Scientist: How does a small binder grip a mostly greasy helical surface with a few charges scattered along it? The target is a DUF1145 domain-containing protein from a Myxococcales bacterium.

Target sequence: MFILKGAPLQAARAAVLAGWGVGVAAWFVPGLASQRWIVPTLVGIHAIECFAFLPLLRKTGRDGNADLPMLLIFGAVHYLSLDRTPANSDAAEPS

Starting binder, the first parent: SEREFIEDEVKEMKKILKIPAKIIKFLKEEAAAGGPPPPGPLAIFMAEAEYSIVKTAAEAKEAELAQ

Co-folded model of the target and the binder:
């Protein structure tokens, strides 16, 4: 799969944020009780994605501290939005 | 090398697909049971979307390795 960018990326980010918004609101709005499942679902999936993807991003020379919040919020959407070139490739050499 | 990195990506993507798949199954079973309250369709949709985007990415990367 290619790098996720442009309008599809923005749509994916918006959809994820809408899901978080509804999921959080569900804990405070009695009529949204069925939507309370959203936050645990996102937390579970994104936590596993952090565990898998963060080490891969470190191999590209990225600072994991900058990517961690984005992976927790957006998960694979964030990972796939990045240009993922290994740090030791000729294209990534800083000389 | 870049090929080794792509191999690692595919391995990790395939490994983590097991979790969204299990969550989707669990959510659908809870919805079918009519639990108090059952999961709404948005939670299921978001889990399926997470599964689909990672699966599509893994398949695309596997195709790159086959070349």
């Amino acid at each position: 799969m290619f790098i996720l960018k442009g309008a599809p990326l923005q749509a994916a980010r918006a959809a994820v944020l809408a899901g978080w918004g509804v999921g959080v609101a569900a804990w405070f709005v009695p009529g949204l009780a069925s939507q309370r499942w959203i936050v645990p679902t996102l937390v579970g999936i994104h936590a596993i994605e952090c565990f898998a993807f963060l080490p891969l991003l470190r191999k590209t020379g990225r600072d994991g501290n900058a990517d961690l919040p984005m992976l927790l919020i957006f998960g694979a959407v964030h990972y796939l939005s990045l240009d993922r070139t290994p740090a030791n490739s000729d294209a990534a050499e800083p000389s | 090398s870049e090929r080794e990195f792509i191999e690692d990506e595919v391995k990790e993507m395939k490994k983590i697909l097991k979790i969204p798949a299990k969550i989707i199954k669990f959510l659908k079973e809870e919805a079918a049971a009519g639990g108090p309250p059952p999961p709404g369709p948005l939670a299921i949709f978001m889990a399926e979307a997470e599964y689909s985007i990672v699966k599509t990415a893994a398949e695309a990367k596997e195709a790159e390795l086959a070349q």

Colleague: It offers two helices joined by a proline-rich loop. All structures and binding effects here are computed, not measured, and may be mistaken.

Scientist: Binder Glu9 hydrogen-bonds to target Tyr79 and forms a salt bridge with target Arg84. Does Glu9→Gln disrupt association?

Colleague: Yes, predicted association is disrupted. Gln touches target Leu56 and bonds to the Arg84 backbone, but both original interactions disappear. The negative charge probably matters.

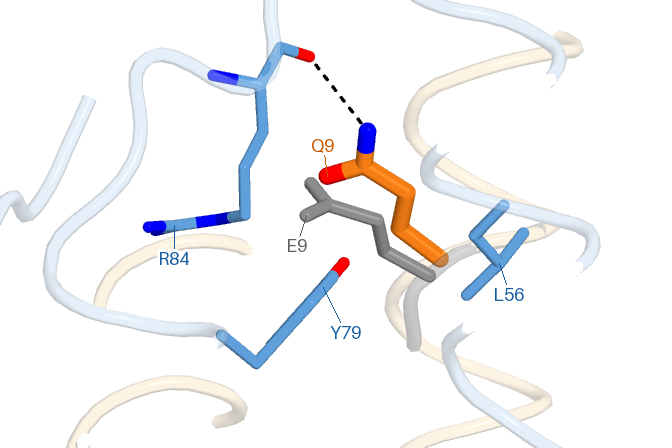
Glu9→Gln near target Leu56, Tyr79 and Arg84, with the old side chain gray, the new orange and target residues blue. Only one of the repeated predictions is pictured each time, with dashes for its possible hydrogen bonds; only those that persist from model to model count as bonds in the text.

Scientist: Binder Glu2 grazes target Pro86, while Pro20 meets target Ile45 and Leu42 meets target Val22 and Ile38. What is the impact of Glu2→Leu, Pro20→Lys and Leu42→Ala together?

Colleague: Negligible, most likely. Leu rests on Pro86 and Lys pairs with target Glu49, but Ala loses Val22. Gains and losses may cancel.

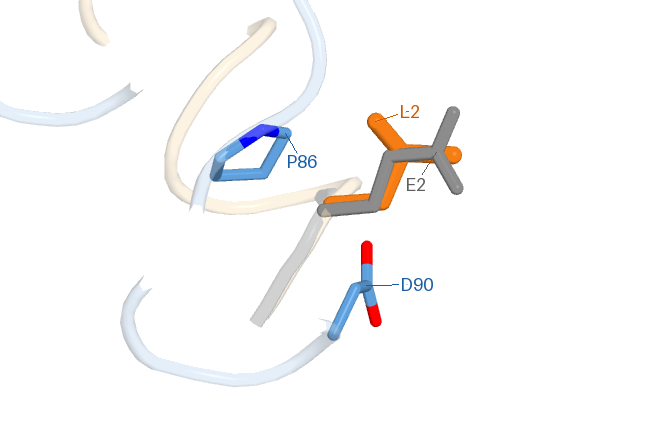
Glu2→Leu with target Pro86 and Asp90.

Scientist: Binder Ala47 brushes target Thr41 and Ile45. How would an Ala47→Ile mutant compare?

Colleague: Much lower predicted affinity. Ile contacts Thr41, but the binder's first helix loses contacts with target Ile45, Ile48 and Tyr79. The extra bulk may wedge the surfaces apart.

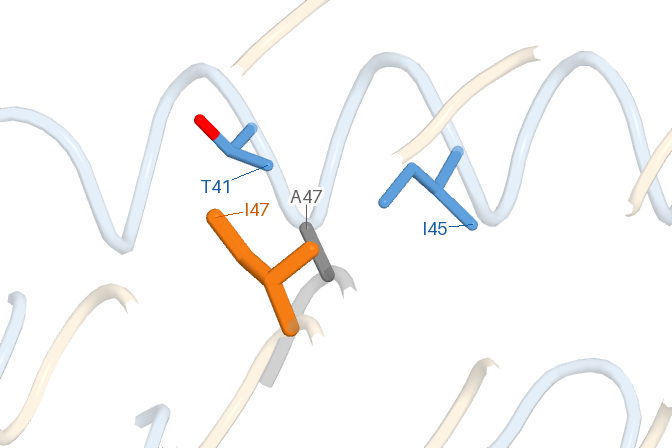
Ala47→Ile with target Thr41 and Ile45.

Scientist: Binder Ile53 lies against target Leu80. Does Ile53→Thr improve, impair or maintain binding?

Colleague: Likely maintains. Thr only skims target Ala76 and Leu80, suggesting that the original contact contributes little.

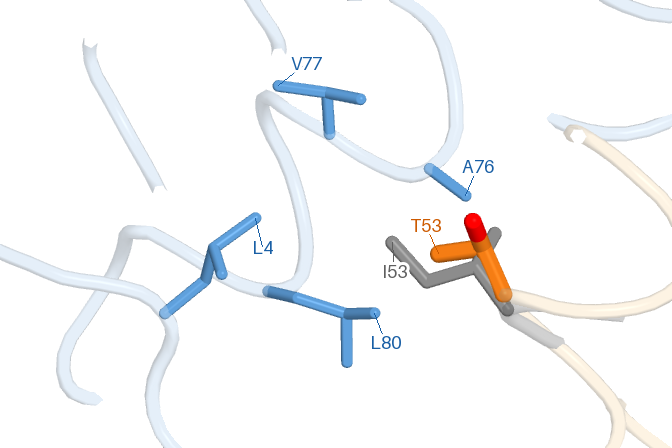
Ile53→Thr with target Leu4, Ala76, Val77 and Leu80.

Scientist: Binder Glu12 touches target Leu56, and Lys61 sits near the similarly charged target Arg84. Does combining Glu12→Val, Ile53→Thr and Lys61→Val disrupt association?

Colleague: No, predicted association is promoted, and this mutant becomes the parent. Val12 meets target Ala52, Phe53 and Leu56, Thr53 still skims Leu80, and Val61 grazes target Phe2. Better nonpolar packing, relief of repulsion or both could explain it.

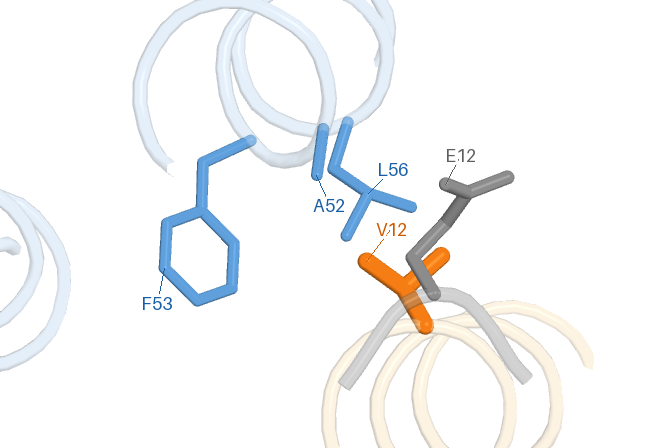
Glu12→Val with target Ala52, Phe53 and Leu56.

Scientist: Binder Glu50 touches target Ile45 and hydrogen-bonds to target His46, close to the target's acidic Glu49. How would you describe the impact of Glu50→Phe?

Colleague: Strongly negative, most likely. Phe contacts target Ile45, Glu49 and Ala76, but the hydrogen bond goes, as do first-helix contacts with target Trp37, Ile45 and Ile48. The ring may be too large.

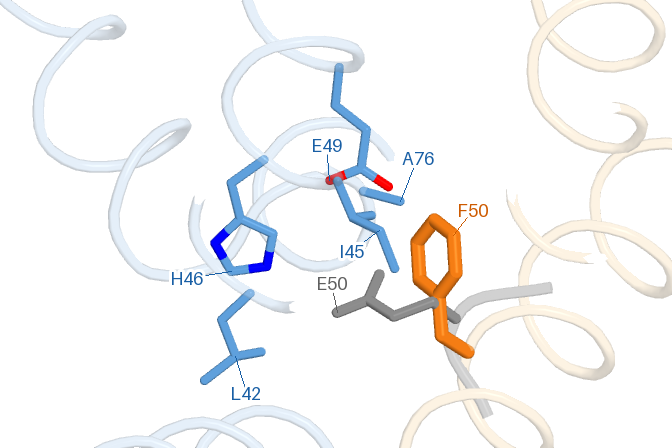
Glu50→Phe with target Ile45, His46, Glu49 and Ala76.

Scientist: Binder Phe5 reaches target Leu56, Lys59, Thr60, Arg84 and Pro86. How would Phe5→Met compare?

Colleague: Comparable predicted affinity. Met keeps only Leu56 and Pro86, so those nonpolar contacts may suffice.

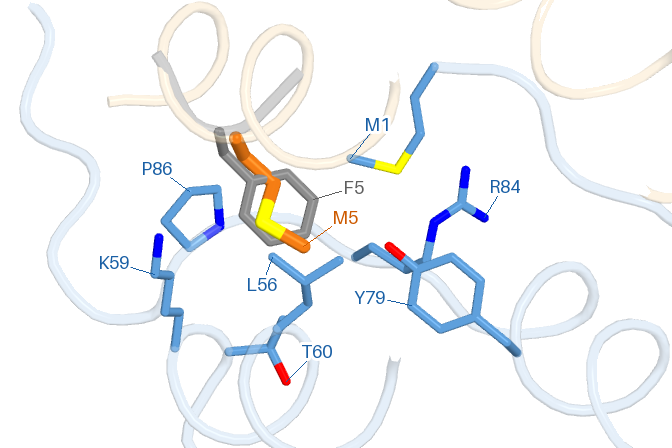
Phe5→Met with target Leu56, Lys59, Thr60, Arg84 and Pro86.

Scientist: Binder Leu27 and Pro39 touch target Trp37, and Gly40 makes a backbone hydrogen bond with target Ser34. What is your estimate for Leu27→Tyr, Pro39→Lys and Gly40→Ala together?

Colleague: They likely impair binding. Tyr keeps Trp37 and bonds to target Thr41, the Lys backbone bonds to Ser34, and Ala touches target Gln35 and Trp37. However, binder Phe26 and Glu30 lose Trp37. The fit around that ring may suffer, though no single edit can be blamed.

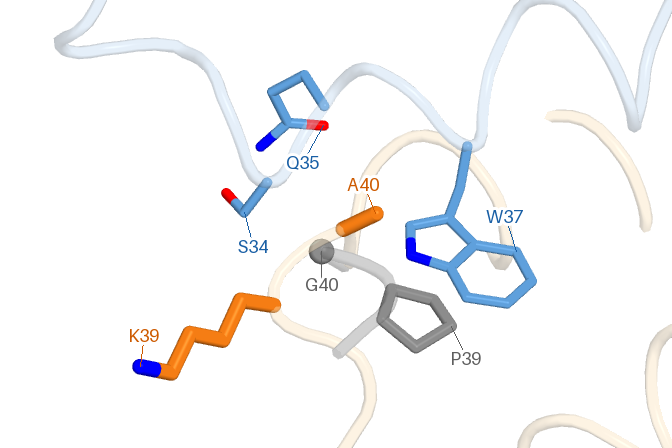
Pro39→Lys and Gly40→Ala with target Ser34, Gln35 and Trp37.

Scientist: Back to binder Ala47, just reaching target Thr41 and Ile45. Does Ala47→Leu disrupt association?

Colleague: Yes, in the prediction. Leu contacts both, but binder Ile23 and Glu50 lose Ile45. As with Ile, a larger side chain seems to displace its neighbors.

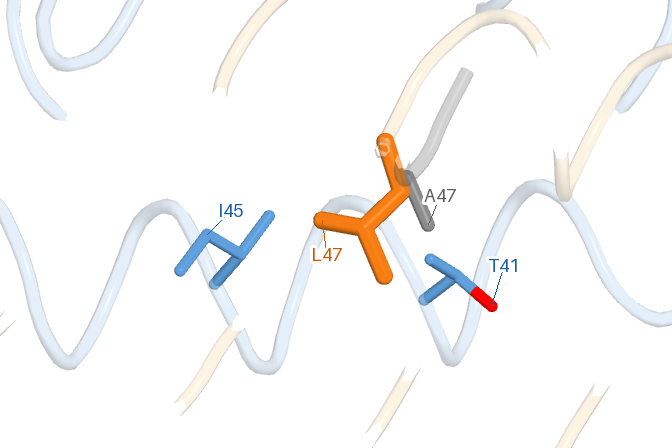
Ala47→Leu with target Thr41 and Ile45.

Scientist: Binder Leu27 leans on target Trp37. What is the impact of Leu27→Val alone?

Colleague: Very negative, most likely. Val makes no lasting target contact, and other first-helix contacts disappear too. It is probably too short to reach the ring.

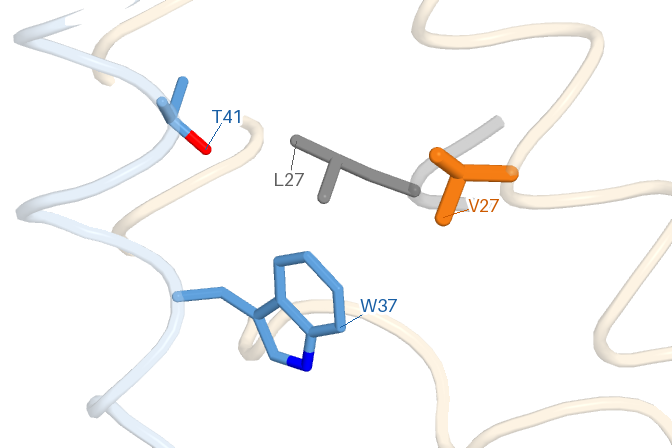
Leu27→Val with target Trp37 and Thr41.

Scientist: Binder Ala60 rests against target Phe2. How would an Ala60→Pro mutant compare?

Colleague: Lower predicted affinity. Pro loses Phe2, and distant contacts also go. Lacking a backbone NH, proline may distort the second helix.

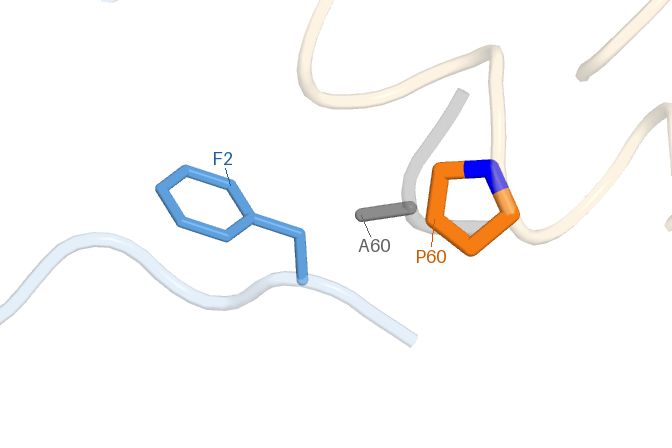
Ala60→Pro with target Phe2.

Scientist: Take binder Glu50 again, with its bond to target His46 and contact with Ile45. What do you estimate for Glu50→Ala?

Colleague: It likely maintains binding. Ala keeps Ile45 without the hydrogen bond, whose loss may be offset by removing repulsion from target Glu49. That points to bulk as the trouble with Phe.

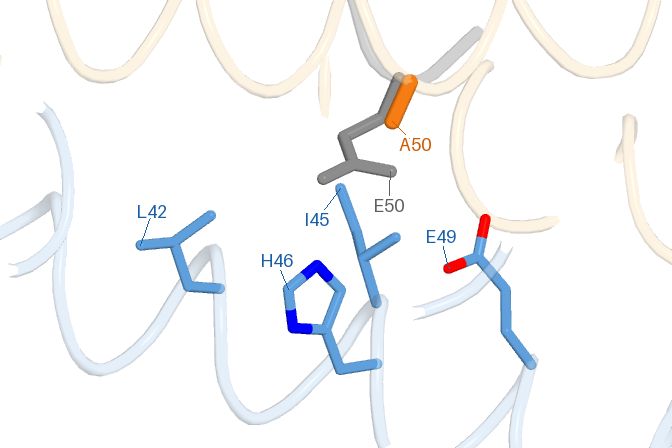
Glu50→Ala with target Ile45, His46 and Glu49.

Scientist: Binder Ile16 touches target Ile48, Glu49, Ala52 and Phe53. Do Ile16→Leu, Ala47→Ile and Ala60→Asp together disrupt association?

Colleague: Yes, predicted association is severely disrupted. Leu loses Ile48, Ile47 presses on target Thr41 and Ile45, and Asp retains target Phe2. Ala47→Ile is very damaging alone on the earlier parent, so it could account for this.

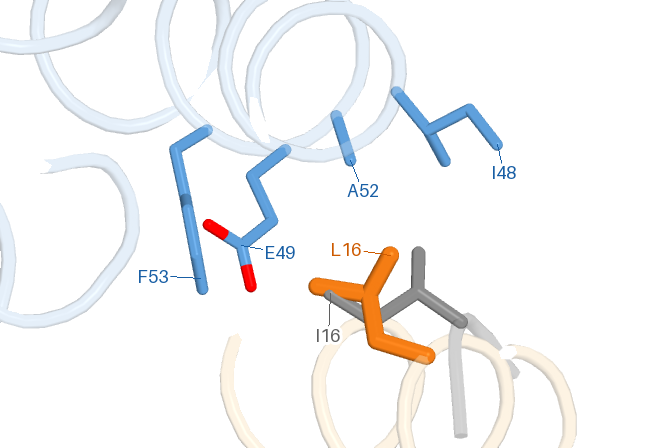
Ile16→Leu with target Ile48, Glu49, Ala52 and Phe53.

Scientist: Binder Pro38 bonds through its backbone to target Ser34, Glu50 bonds to target His46, and Gln67 has no stable partner. What is the impact of Pro38→Gly, Glu50→Ser and Gln67→Asn?

Colleague: Negative, most likely. Gly loses the Ser34 bond, Ser bonds to target Glu49 instead of His46, and Asn stays free. Since Ala is tolerated at position 50, a looser loop is plausible, but the edits aren't separated.

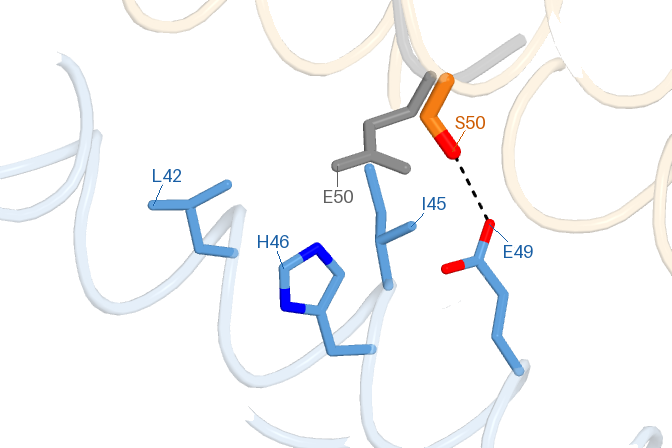
Glu50→Ser with target Ile45, His46 and Glu49.

Scientist: Binder Ala43 sits against target Trp37 and Ile38. How would Ala43→Leu compare?

Colleague: Far lower predicted affinity. Leu adds target Thr41, but binder Pro38 loses its Ser34 bond, and Pro20 and Glu50 lose target Ile45. There is apparently little spare room.

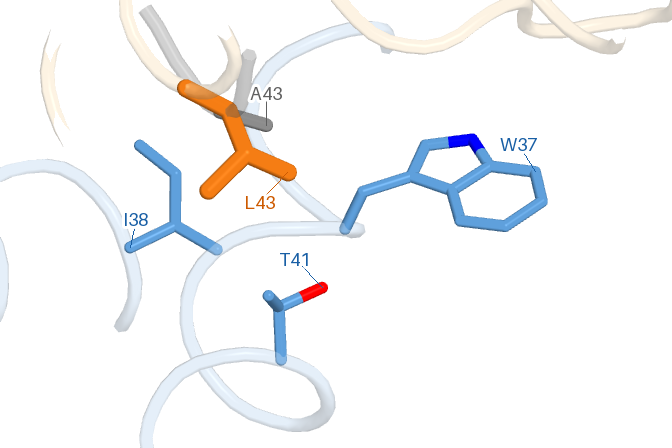
Ala43→Leu with target Trp37, Ile38 and Thr41.

Scientist: Binder Pro20, within the first helix, touches target Ile45. Does Pro20→Ile improve, impair or maintain binding?

Colleague: Likely improves, and this mutant is the new parent. Ile also touches Ile45, and contacts with target Ile48 and Tyr79 are lost elsewhere, so contacts don't explain the gain. Replacing proline may steady the helix while keeping the position nonpolar.

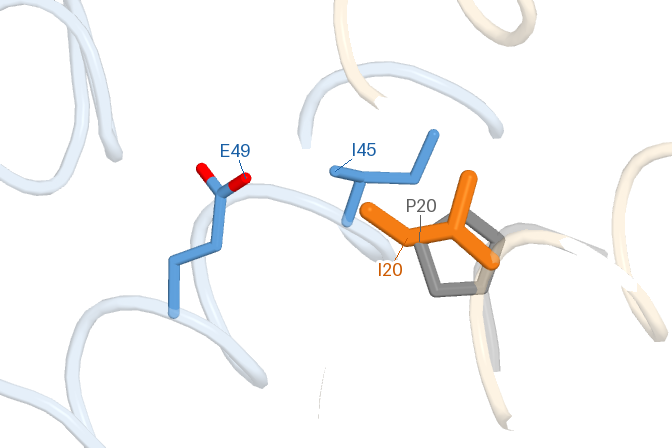
Pro20→Ile with target Ile45 and Glu49.

Scientist: Binder Ala58 has no persistent target contact. Does Ala58→Leu disrupt association?

Colleague: No, predicted association is essentially unaffected. Leu finds no partner either, presumably because it lies outside the interface.

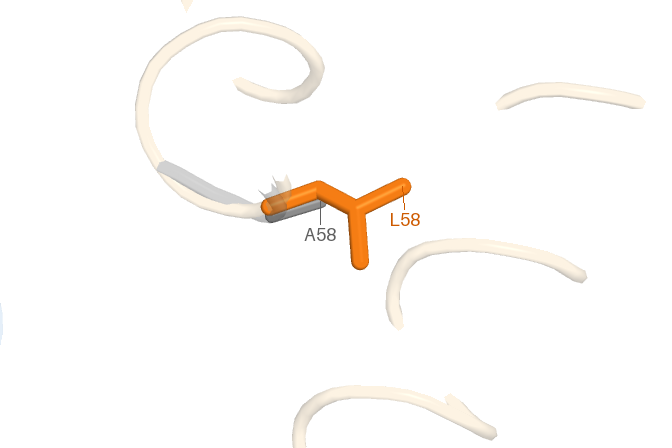
Ala58→Leu, with no target residue close enough to draw.

Scientist: Binder Val61 lightly touches target Phe2. How would you describe the impact of Val61→Asn?

Colleague: Positive, most likely, and the edit is kept. Asn hydrogen-bonds to the Phe2 backbone, while binder Phe5 and Ile6 gain target Met1. The amide may pin down the target's N-terminus, which valine's side chain cannot do by hydrogen bonding.

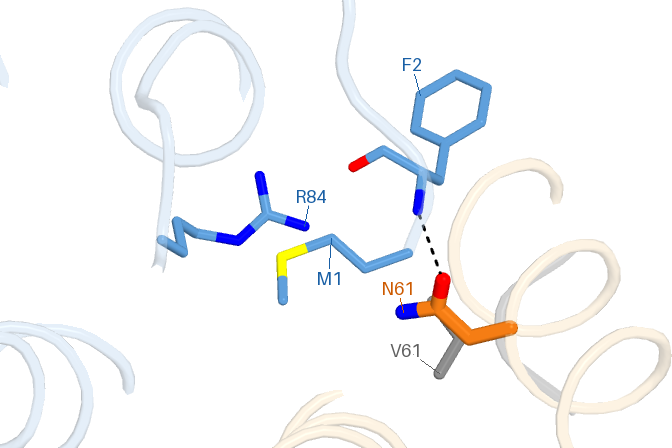
Val61→Asn with target Met1, Phe2 and Arg84.

Scientist: Which design is best overall?

Colleague: That last mutant, predicted to bind far better than the start, with a confidently modelled interface. Relative to the start, it carries Glu12→Val, Pro20→Ile, Ile53→Thr and Lys61→Asn.

Final sequence: SEREFIEDEVKVMKKILKIIAKIIKFLKEEAAAGGPPPPGPLAIFMAEAEYSTVKTAAEANEAELAQ

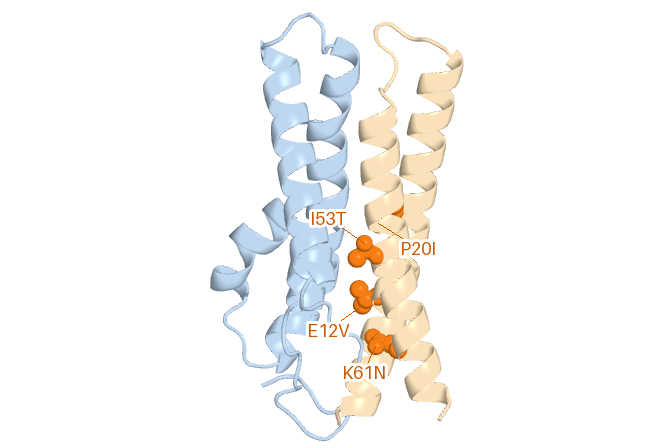
The final complex, with the target pale blue, the binder pale orange and side chains that differ from the start as orange spheres.

Scientist: So what does this target want from a binder?

Colleague: The predictions favor a nonpolar stripe along the binder's first helix, with Val12, Met13, Ile16, Ile19, Ile20 and Ile23 covering the target from Ile45 to Leu56. Binder position 27 needs leucine's reach to target Trp37, while position 5 accepts Phe or Met. The favored polar anchors are binder Glu9 against target Tyr79 and Arg84, Asn61 against the target Phe2 backbone and, less certainly, the original loop against target Ser34.

On the second helix, the predictions favor alanine at binder positions 43 and 47, and Glu or Ala at 50. They argue against enlarging those residues, shortening Leu27, neutralizing Glu9 or placing proline at 20 or 60. Where the surfaces already sit close, an added contact tends to cost others.